Scientist: The target is a carboxypeptidase-like regulatory domain-containing protein from Butyricimonas: MKFFIYLSIMTCLLTGAEAVKEPGYVEGKVENGNGSGVSDVNIYLDESGAKLGTSSWRGYFTLEFMLDKGELRYYQVTFRKDGYKELKTTVNAEAGTTKIYENPFLMPELED

The starting design is a 76-residue minibinder: DFDIGDRLFDRFDEYLSPAQFRRFMEFLRRNAERLGIEAIPDRGSRGLGFIFEIPDDPAVVERIFRALEEFLREQQ

Structure prediction before any mutation:
């Protein structure tokens, strides 16, 4: 039992240093044209179409990107909700950090 | 994994009115160096403002929440 556990730990230490992905987080708020938070906005990664997250009842979101150690990447993302103008924008994520965007992500309501 | 234990931005909003939230963001920007974070101008299409870069370091996060407590105490 203990020997197997130690072997697993040692193997992980020897192989994990270069191959281990680290999360980078991006946080922000989605607002409409009146400054109100927009809930249930779906956020997609453009390159794959994968859903990254959904905004909260107050319009906050957190996106997680798995990155190589020391890596910083820019991602094209699309914010969607029926009745709102689609937002296409770029965010950057950096391994081992949380980036908080002070400025809101604007999604005005569609006219008529 | 979408279930992150701590969401910093959402936590700040729980304790702050909209006006206090703006003042706390300004407070973070002025105190970034001593807190161990960076405040980088947001030069994207979103206008004036900052992006706060927070290392994934429990000591830094603790300092940020202590700064929030300090800020709230001063709002009395």
């Amino acid at each position: 039992m203990k020997f197997f556990i130690y072997l697993s730990i040692m193997t992980c230490l020897l192989t994990g240093a270069e191959a281990v992905k680290e999360p980078g987080y991006v946080e922000g708020k989605v607002e409409n044209g009146n400054g109100s938070g927009v809930s249930d906005v779906n956020i997609y990664l453009d390159e794959s179409g994968a859903k990254l997250g959904t905004s909260s009842w107050r319009g906050y979101f957190t996106l997680e990107f798995m990155l190589d150690k020391g890596e910083l990447r820019y991602y094209q993302v699309t914010f969607r909700k029926d009745g709102y103008k689609e937002l296409k924008t770029t965010v950057n994520a950096e391994a081992g950090t949380t980036k908080i965007y002070e400025n809101p992500f604007l999604m005005p309501e569609l006219e008529d | 994994d979408f279930d992150i234990g701590d969401r910093l931005f959402d936590r700040f909003d729980e304790y702050l009115s909209p006006a206090q939230f703006r003042r706390f963001m300004e407070f973070l920007r002025r105190n970034a160096e001593r807190l161990g974070i960076e405040a980088i101008p947001d030069r994207g299409s979103r206008g004036l403002g900052f992006i706060f870069e927070i290392p994934d370091d429990p000591a830094v996060v603790e300092r940020i929440f202590r700064a929030l407590e300090e800020f709230l105490r001063e709002q009395q």

Where do they meet?

Colleague: The binder's second strand pairs with the target's backbone along Thr98, Ile100 and Glu102. Its first helix lies over target Glu27, Arg58, Tyr60 and Ile100, and a loop reaches target Asn103. All structures and binding outcomes here are computed, with no measurement to confirm them. Each step changes the parent, meaning the best binder design so far.

Scientist: What does Phe9Asp + Phe52His + Glu53Met do?

Colleague: It gives a far poorer predicted binder, with no reliable placement on the target. In the parent, first-helix Phe9 rests on target Glu27, Gly28, Tyr60 and Ile100. On the binder's second strand, Phe52 pairs with target Ile100 and Glu53 forms a salt bridge with target Lys99. Putting a charge in place of the Phe9 ring is plausibly costly, but the changes aren't separated.

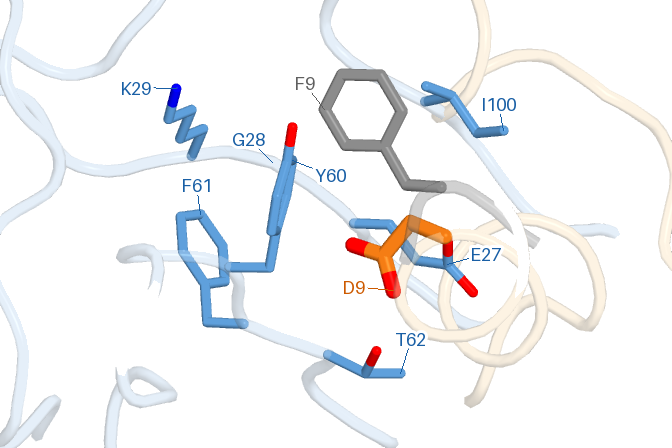
Phe9Asp overlaid on the parent's pose, with the old side chain gray, the new one orange and target residues, including Glu27, Tyr60 and Ile100, blue. Each close-up shows one of several predicted models, with close polar atoms joined by dashes; only those that persist from model to model count as bonds in the text.

Scientist: And Phe9Gln + Arg46Tyr?

Colleague: Again a far poorer predicted binder, without a dependable pose. Glutamine removes the aromatic ring at position 9, while tyrosine replaces a loop arginine that hydrogen-bonds to target Thr89 and lies against Tyr101, Asn103 and Phe105. Either could be responsible.

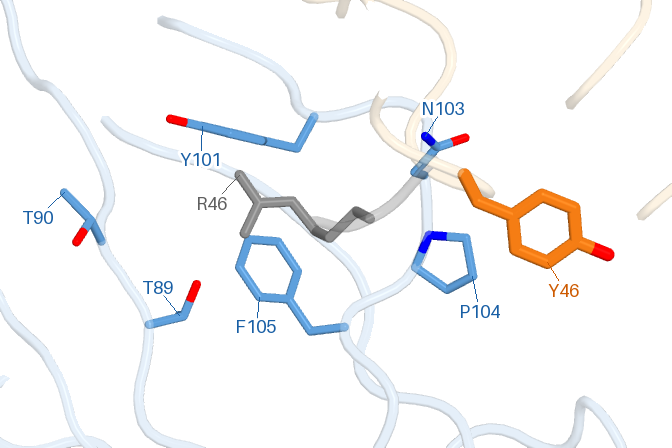
Arg46Tyr overlaid on the parent's pose, near target Thr89, Tyr101, Asn103 and Phe105.

Scientist: What about Glu53Ser?

Colleague: That is a far better predicted binder, and it becomes the parent. The glutamate bridges to target Lys99 but also sits near target Glu94, another negative charge. Serine still engages Lys99, through a hydrogen bond and packing. Relief of repulsion probably outweighs losing both the salt bridge and binder Leu48's backbone bond to target Asn103.

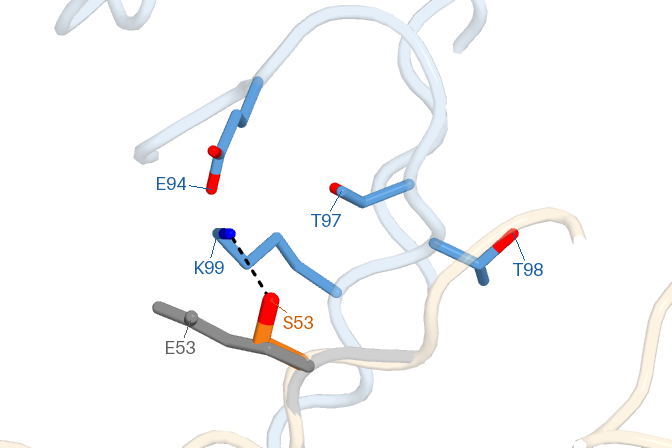
Glu53Ser with target Glu94, Thr97, Thr98 and Lys99.

Scientist: How does Asp42Ile + Gly49Gln + Phe50His fare?

Colleague: It is a much poorer predicted binder, and its placement is uncertain. In the parent, loop residues Asp42 and Gly49 only graze the target around Asn103, while Phe50 pairs with target Glu102 through the backbone. The changes may disturb the entry into the second strand, though no new contacts are available to show it.

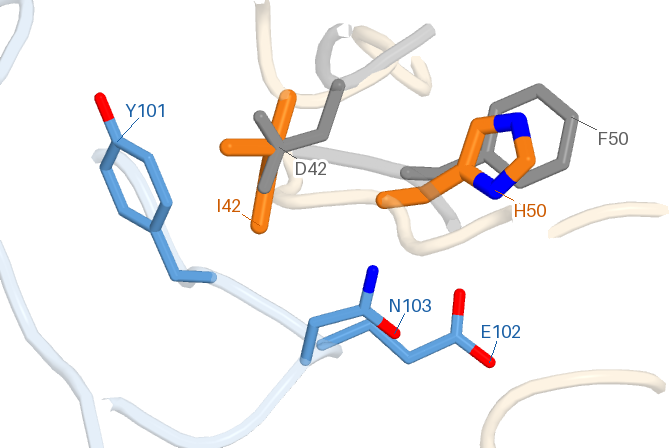
Asp42Ile and Phe50His overlaid on the parent's pose, beside target Tyr101, Glu102 and Asn103.

Scientist: What happens with Met25Asn?

Colleague: The result is a poorer predicted binder. Methionine, on the second helix, leans against target Glu102. Asparagine keeps that contact and adds a hydrogen bond, while binder Arg46 loses its packing on target Asn103. Perhaps a short, neutral amide gains too little from that bond to pay for shedding water.

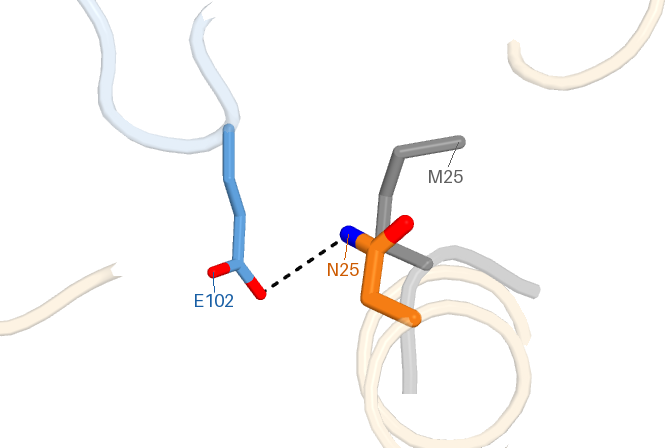
Met25Asn beside target Glu102.

Scientist: And Leu8Arg + Arg46His + Ile54Val?

Colleague: A far poorer predicted binder, with no trustworthy pose. The parent's Leu8, on the first helix, and Ile54, on the second strand, both touch target Ile100. Charging one and shortening the other could spoil that hydrophobic cluster. Replacing Arg46, which contacts target Asn103 and Phe105, may contribute too.

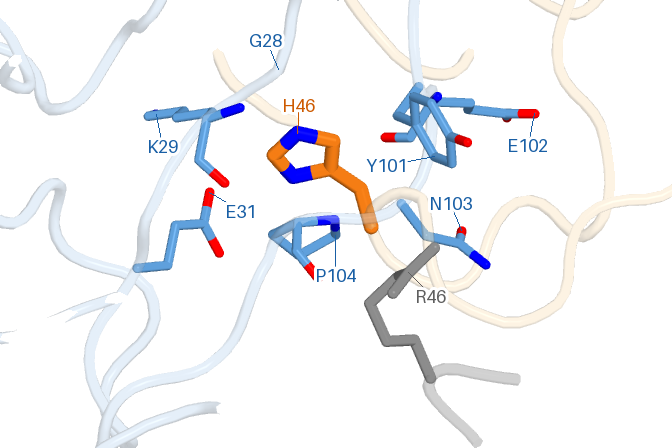
Arg46His overlaid on the parent's pose, near target Tyr101, Asn103 and Pro104.

Scientist: What comes of Glu38Pro + Gly44Thr?

Colleague: It makes a far poorer predicted binder. Neither position holds a steady target contact before or after, and small shifts elsewhere don't explain the drop. Proline in the first strand removes a backbone hydrogen-bond donor, and threonine restricts a flexible loop position, so the binder's own fold may suffer.

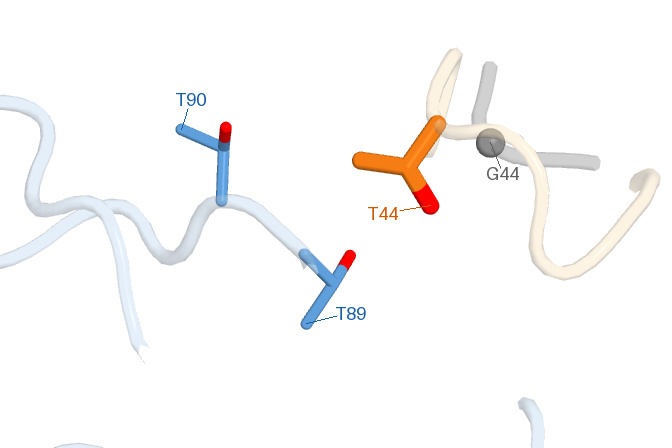
Gly44Thr with target Thr89 and Thr90.

Scientist: How about Ser53Glu + Asp56Glu?

Colleague: This step yields a much poorer predicted binder. Position 53 gives up its hydrogen bond to target Lys99 and returns a negative charge to the neighborhood of target Glu94. Loop position 56 keeps its contacts with target Gly96, while binder Asp13 loses its salt bridge to target Arg58. Given the earlier single change, Glu53 is the likelier cause.

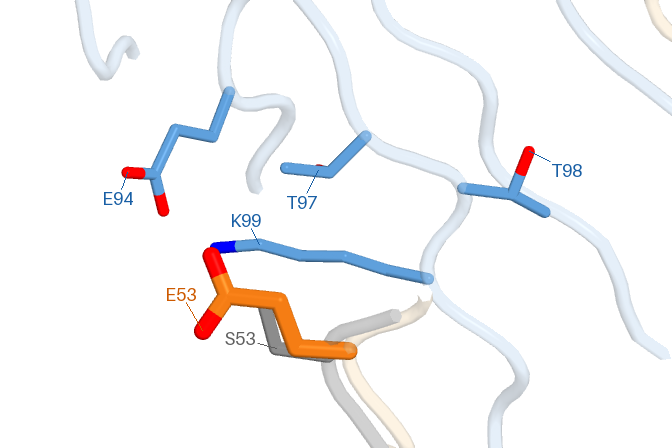
Ser53Glu with target Glu94, Thr97 and Lys99.

Scientist: What does Phe9Asn + Met25Thr + Asp42Thr give?

Colleague: A far poorer predicted binder that cannot be placed with confidence. Small polar groups replace the ring lying on target Tyr60 and Ile100 and the methionine against target Glu102. Lost packing is a reasonable guess, since binder Asp42 hardly reaches the target.

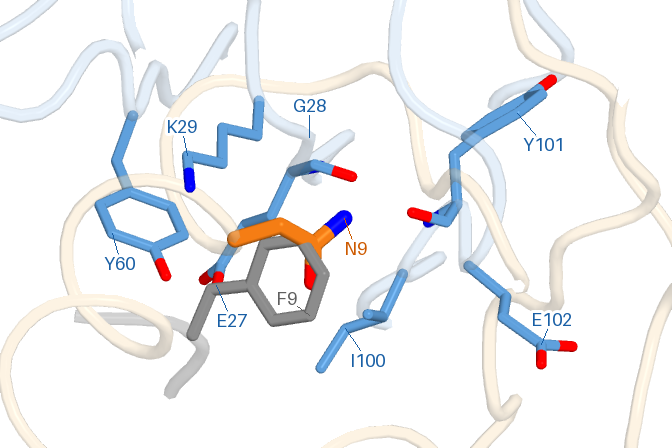
Phe9Asn overlaid on the parent's pose, among target Glu27, Gly28, Tyr60 and Ile100.

Scientist: And Asp13Glu?

Colleague: It is about as good a predicted binder, so the parent stays. On the first helix, aspartate makes a salt bridge with target Arg58 and a hydrogen bond with target Tyr60. The longer glutamate retains only packing on Tyr60, which suggests those polar bonds add little net benefit.

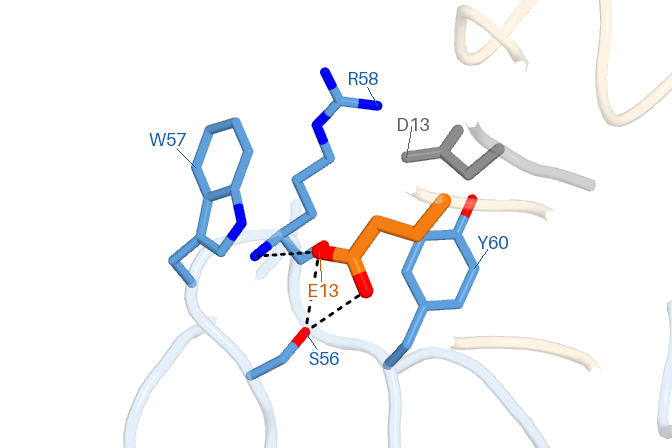
Asp13Glu near target Ser56, Arg58 and Tyr60.

Scientist: What about Ile51Val + Asp56Asn?

Colleague: The pair makes a better predicted binder, and both changes carry forward. On the second strand, valine preserves isoleucine's packing against target Lys99 and Tyr101. Asparagine keeps the backbone pairing with target Gly96, adds hydrogen bonds to target Thr97 and Thr98, and touches target Tyr25. Its amide can donate hydrogen bonds where aspartate's side chain cannot, a plausible advantage, although neither change is tested alone.

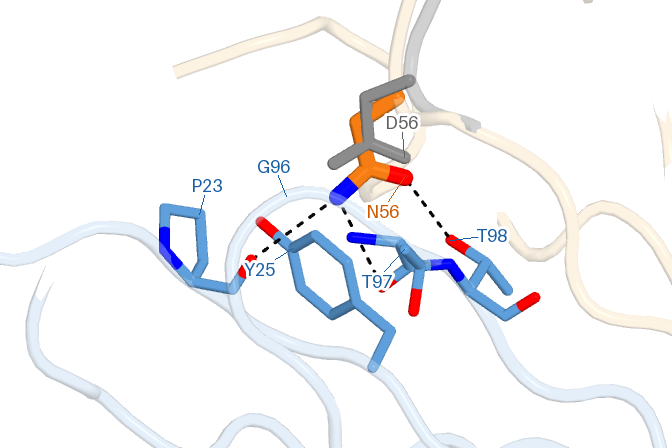
Asp56Asn with target Tyr25, Gly96, Thr97 and Thr98.

Scientist: How does Glu26Gln + Arg34Glu + Glu38Pro turn out?

Colleague: As a far poorer predicted binder. The two second-helix positions and the first-strand position have no lasting target contacts in either design, though binder Ser45 loses its hold on target Pro104 and Leu106. Glu38Pro now appears in two large setbacks, which hints at a distorted strand without isolating it.

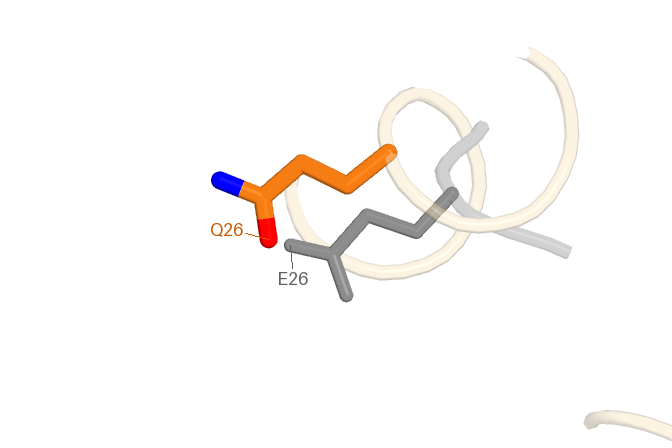
Glu26Gln, with no target residue near enough to draw.

Scientist: And Arg7Met + Asp13Pro?

Colleague: That one is a poorer predicted binder. Loop position 7 loses contact with target Thr62. Proline gives up aspartate's bonds to target Arg58 and Tyr60, and binder Leu8 comes away from target Ile100. Since Asp13Glu sheds the same bonds with little effect, helix distortion by proline or the loss of Arg7 seems a likelier reason.

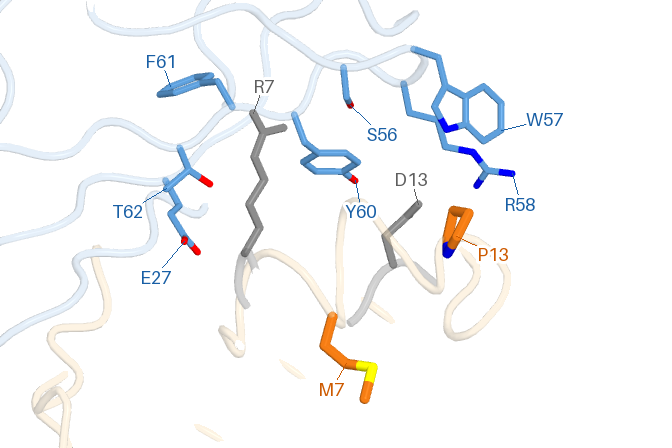
Asp13Pro and Arg7Met with target Glu27, Arg58, Tyr60 and Thr62.

Scientist: What follows from Phe9Asn + Phe52Tyr?

Colleague: A poorer predicted binder. Asn9 still touches target Glu27 and Tyr60 but no longer reaches Gly28, Ile100 or Tyr101. Tyr52 keeps the strand pairing and adds a hydrogen bond and packing with target Glu102, and binder Phe12 now meets target Ile100. These gains may cushion the loss of the Phe9 ring without making up for it.

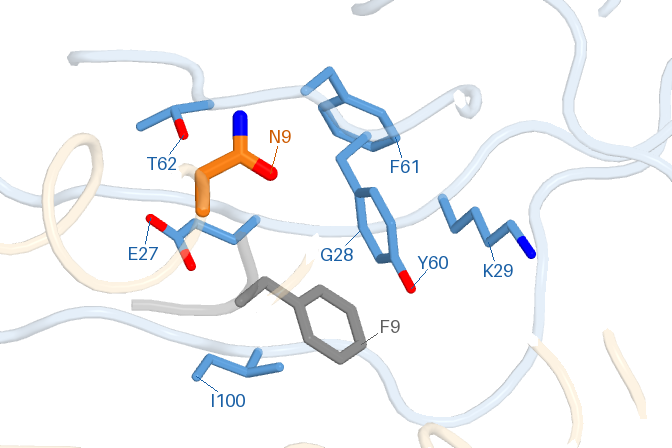
Phe9Asn among target Glu27, Gly28, Tyr60 and Ile100.

Scientist: How about Gly5Leu + Met25Arg + Leu68Phe?

Colleague: Together they give a better predicted binder, which becomes the parent. Leu5 packs against target Thr98 from a loop where glycine has no steady contact. Arg25 is long like methionine, keeps the packing on target Glu102 and adds a salt bridge to it. Phe68, on the third helix, makes no consistent target contact. Binder Phe9 also loses its contacts with target Glu27 and Gly28. The added packing and charge pairing may both help, but the credit can't be divided.

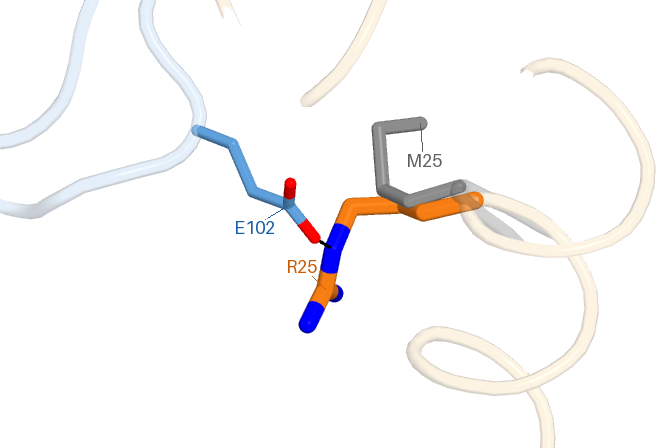
Met25Arg beside target Glu102.

Scientist: What does Asp6Glu + Asp13Pro + Phe50Asn do?

Colleague: It produces a poorer predicted binder. Loop position 6 loses its hydrogen bond to target Thr62, and position 13 lets go of target Lys29, Arg58 and Tyr60. Binder Leu8 again leaves target Ile100, consistent with proline unsettling the helix. Asn50 retains the backbone bonds to target Glu102, so any cost there isn't apparent from its contacts.

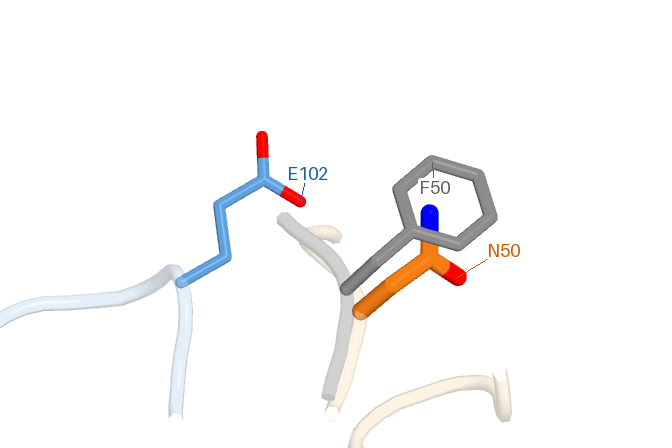
Phe50Asn beside target Glu102.

Scientist: And Phe9Tyr + Ile54Ser?

Colleague: The variant is a far poorer predicted binder, lacking a reliable pose. Both parent side chains press on target Ile100. Tyrosine adds a hydroxyl, and serine replaces a branched hydrocarbon with a small polar group, so either could weaken that nonpolar contact.

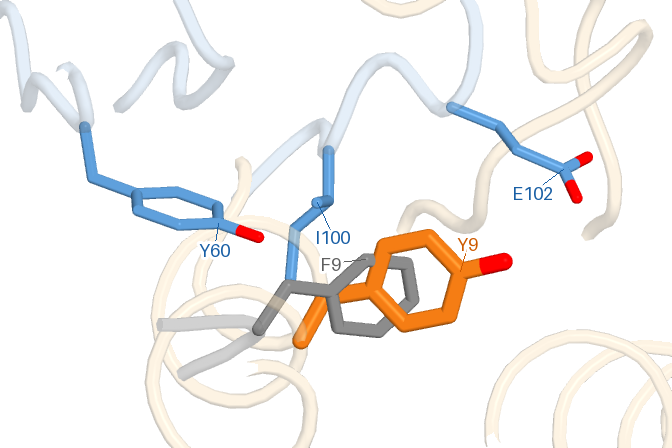
Phe9Tyr overlaid on the parent's pose, near target Tyr60, Ile100 and Glu102.

Scientist: What about Asp10Ser?

Colleague: As a predicted binder it is roughly level with the parent, which is kept. This first-helix position loses a salt bridge to target Arg58 but still rests on target Tyr60. The bridge appears dispensable, perhaps because binder Asp13 also pairs with Arg58.

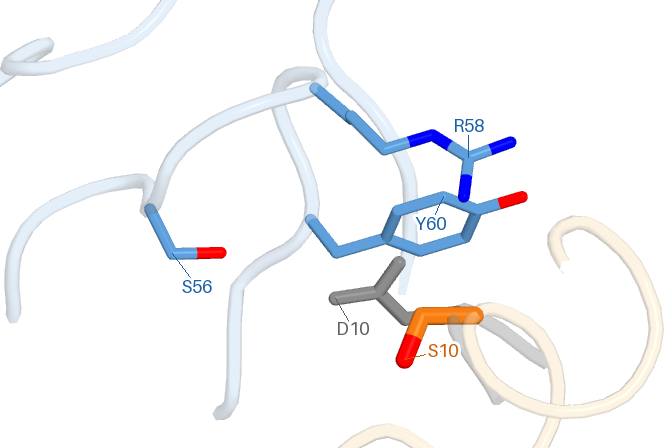
Asp10Ser with target Ser56, Arg58 and Tyr60.

Scientist: Which design is best overall?

Colleague: The one carrying Gly5Leu + Met25Arg + Ile51Val + Glu53Ser + Asp56Asn + Leu68Phe. It is a far better predicted binder than the start, with a confidently modelled interface. Its sequence is: DFDILDRLFDRFDEYLSPAQFRRFREFLRRNAERLGIEAIPDRGSRGLGFVFSIPNDPAVVERIFRAFEEFLREQQ

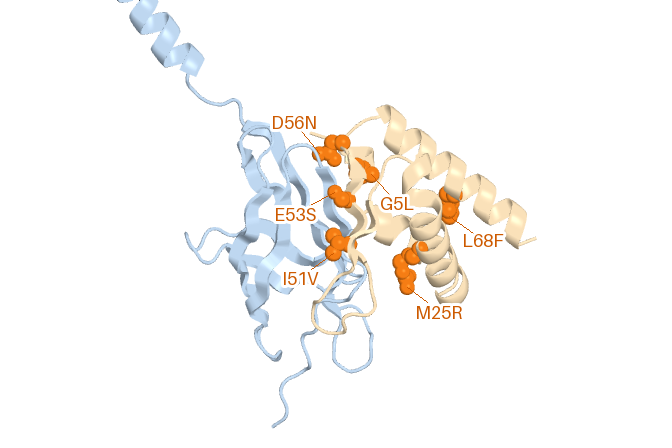
The whole final complex, with the target pale blue, the binder pale orange and side chains that differ from the start as orange spheres.

Scientist: So what does this target want from a binder?

Colleague: The predictions favor backbone pairing from binder positions 50, 52, 54 and 56 along the target stretch from Glu102 to Gly96, with hydrophobic Leu8, Phe9 and Ile54 gathered around target Ile100. The clearest single lesson is at position 53, where a small, neutral serine bonds to target Lys99 without setting an acid beside target Glu94.

On evidence from combined changes, they also favor an amide at 56 for target Thr97 and Thr98, a long positive side chain at 25 for target Glu102, and nonpolar packing at 5 and 51. The salt bridges from 10 and 13 to target Arg58 each seem expendable on their own.

They disfavor glutamate at 53 and asparagine at 25. Less certainly, since these changes never come alone, they argue against polar replacements around target Ile100 and against proline in the binder's first helix or first strand.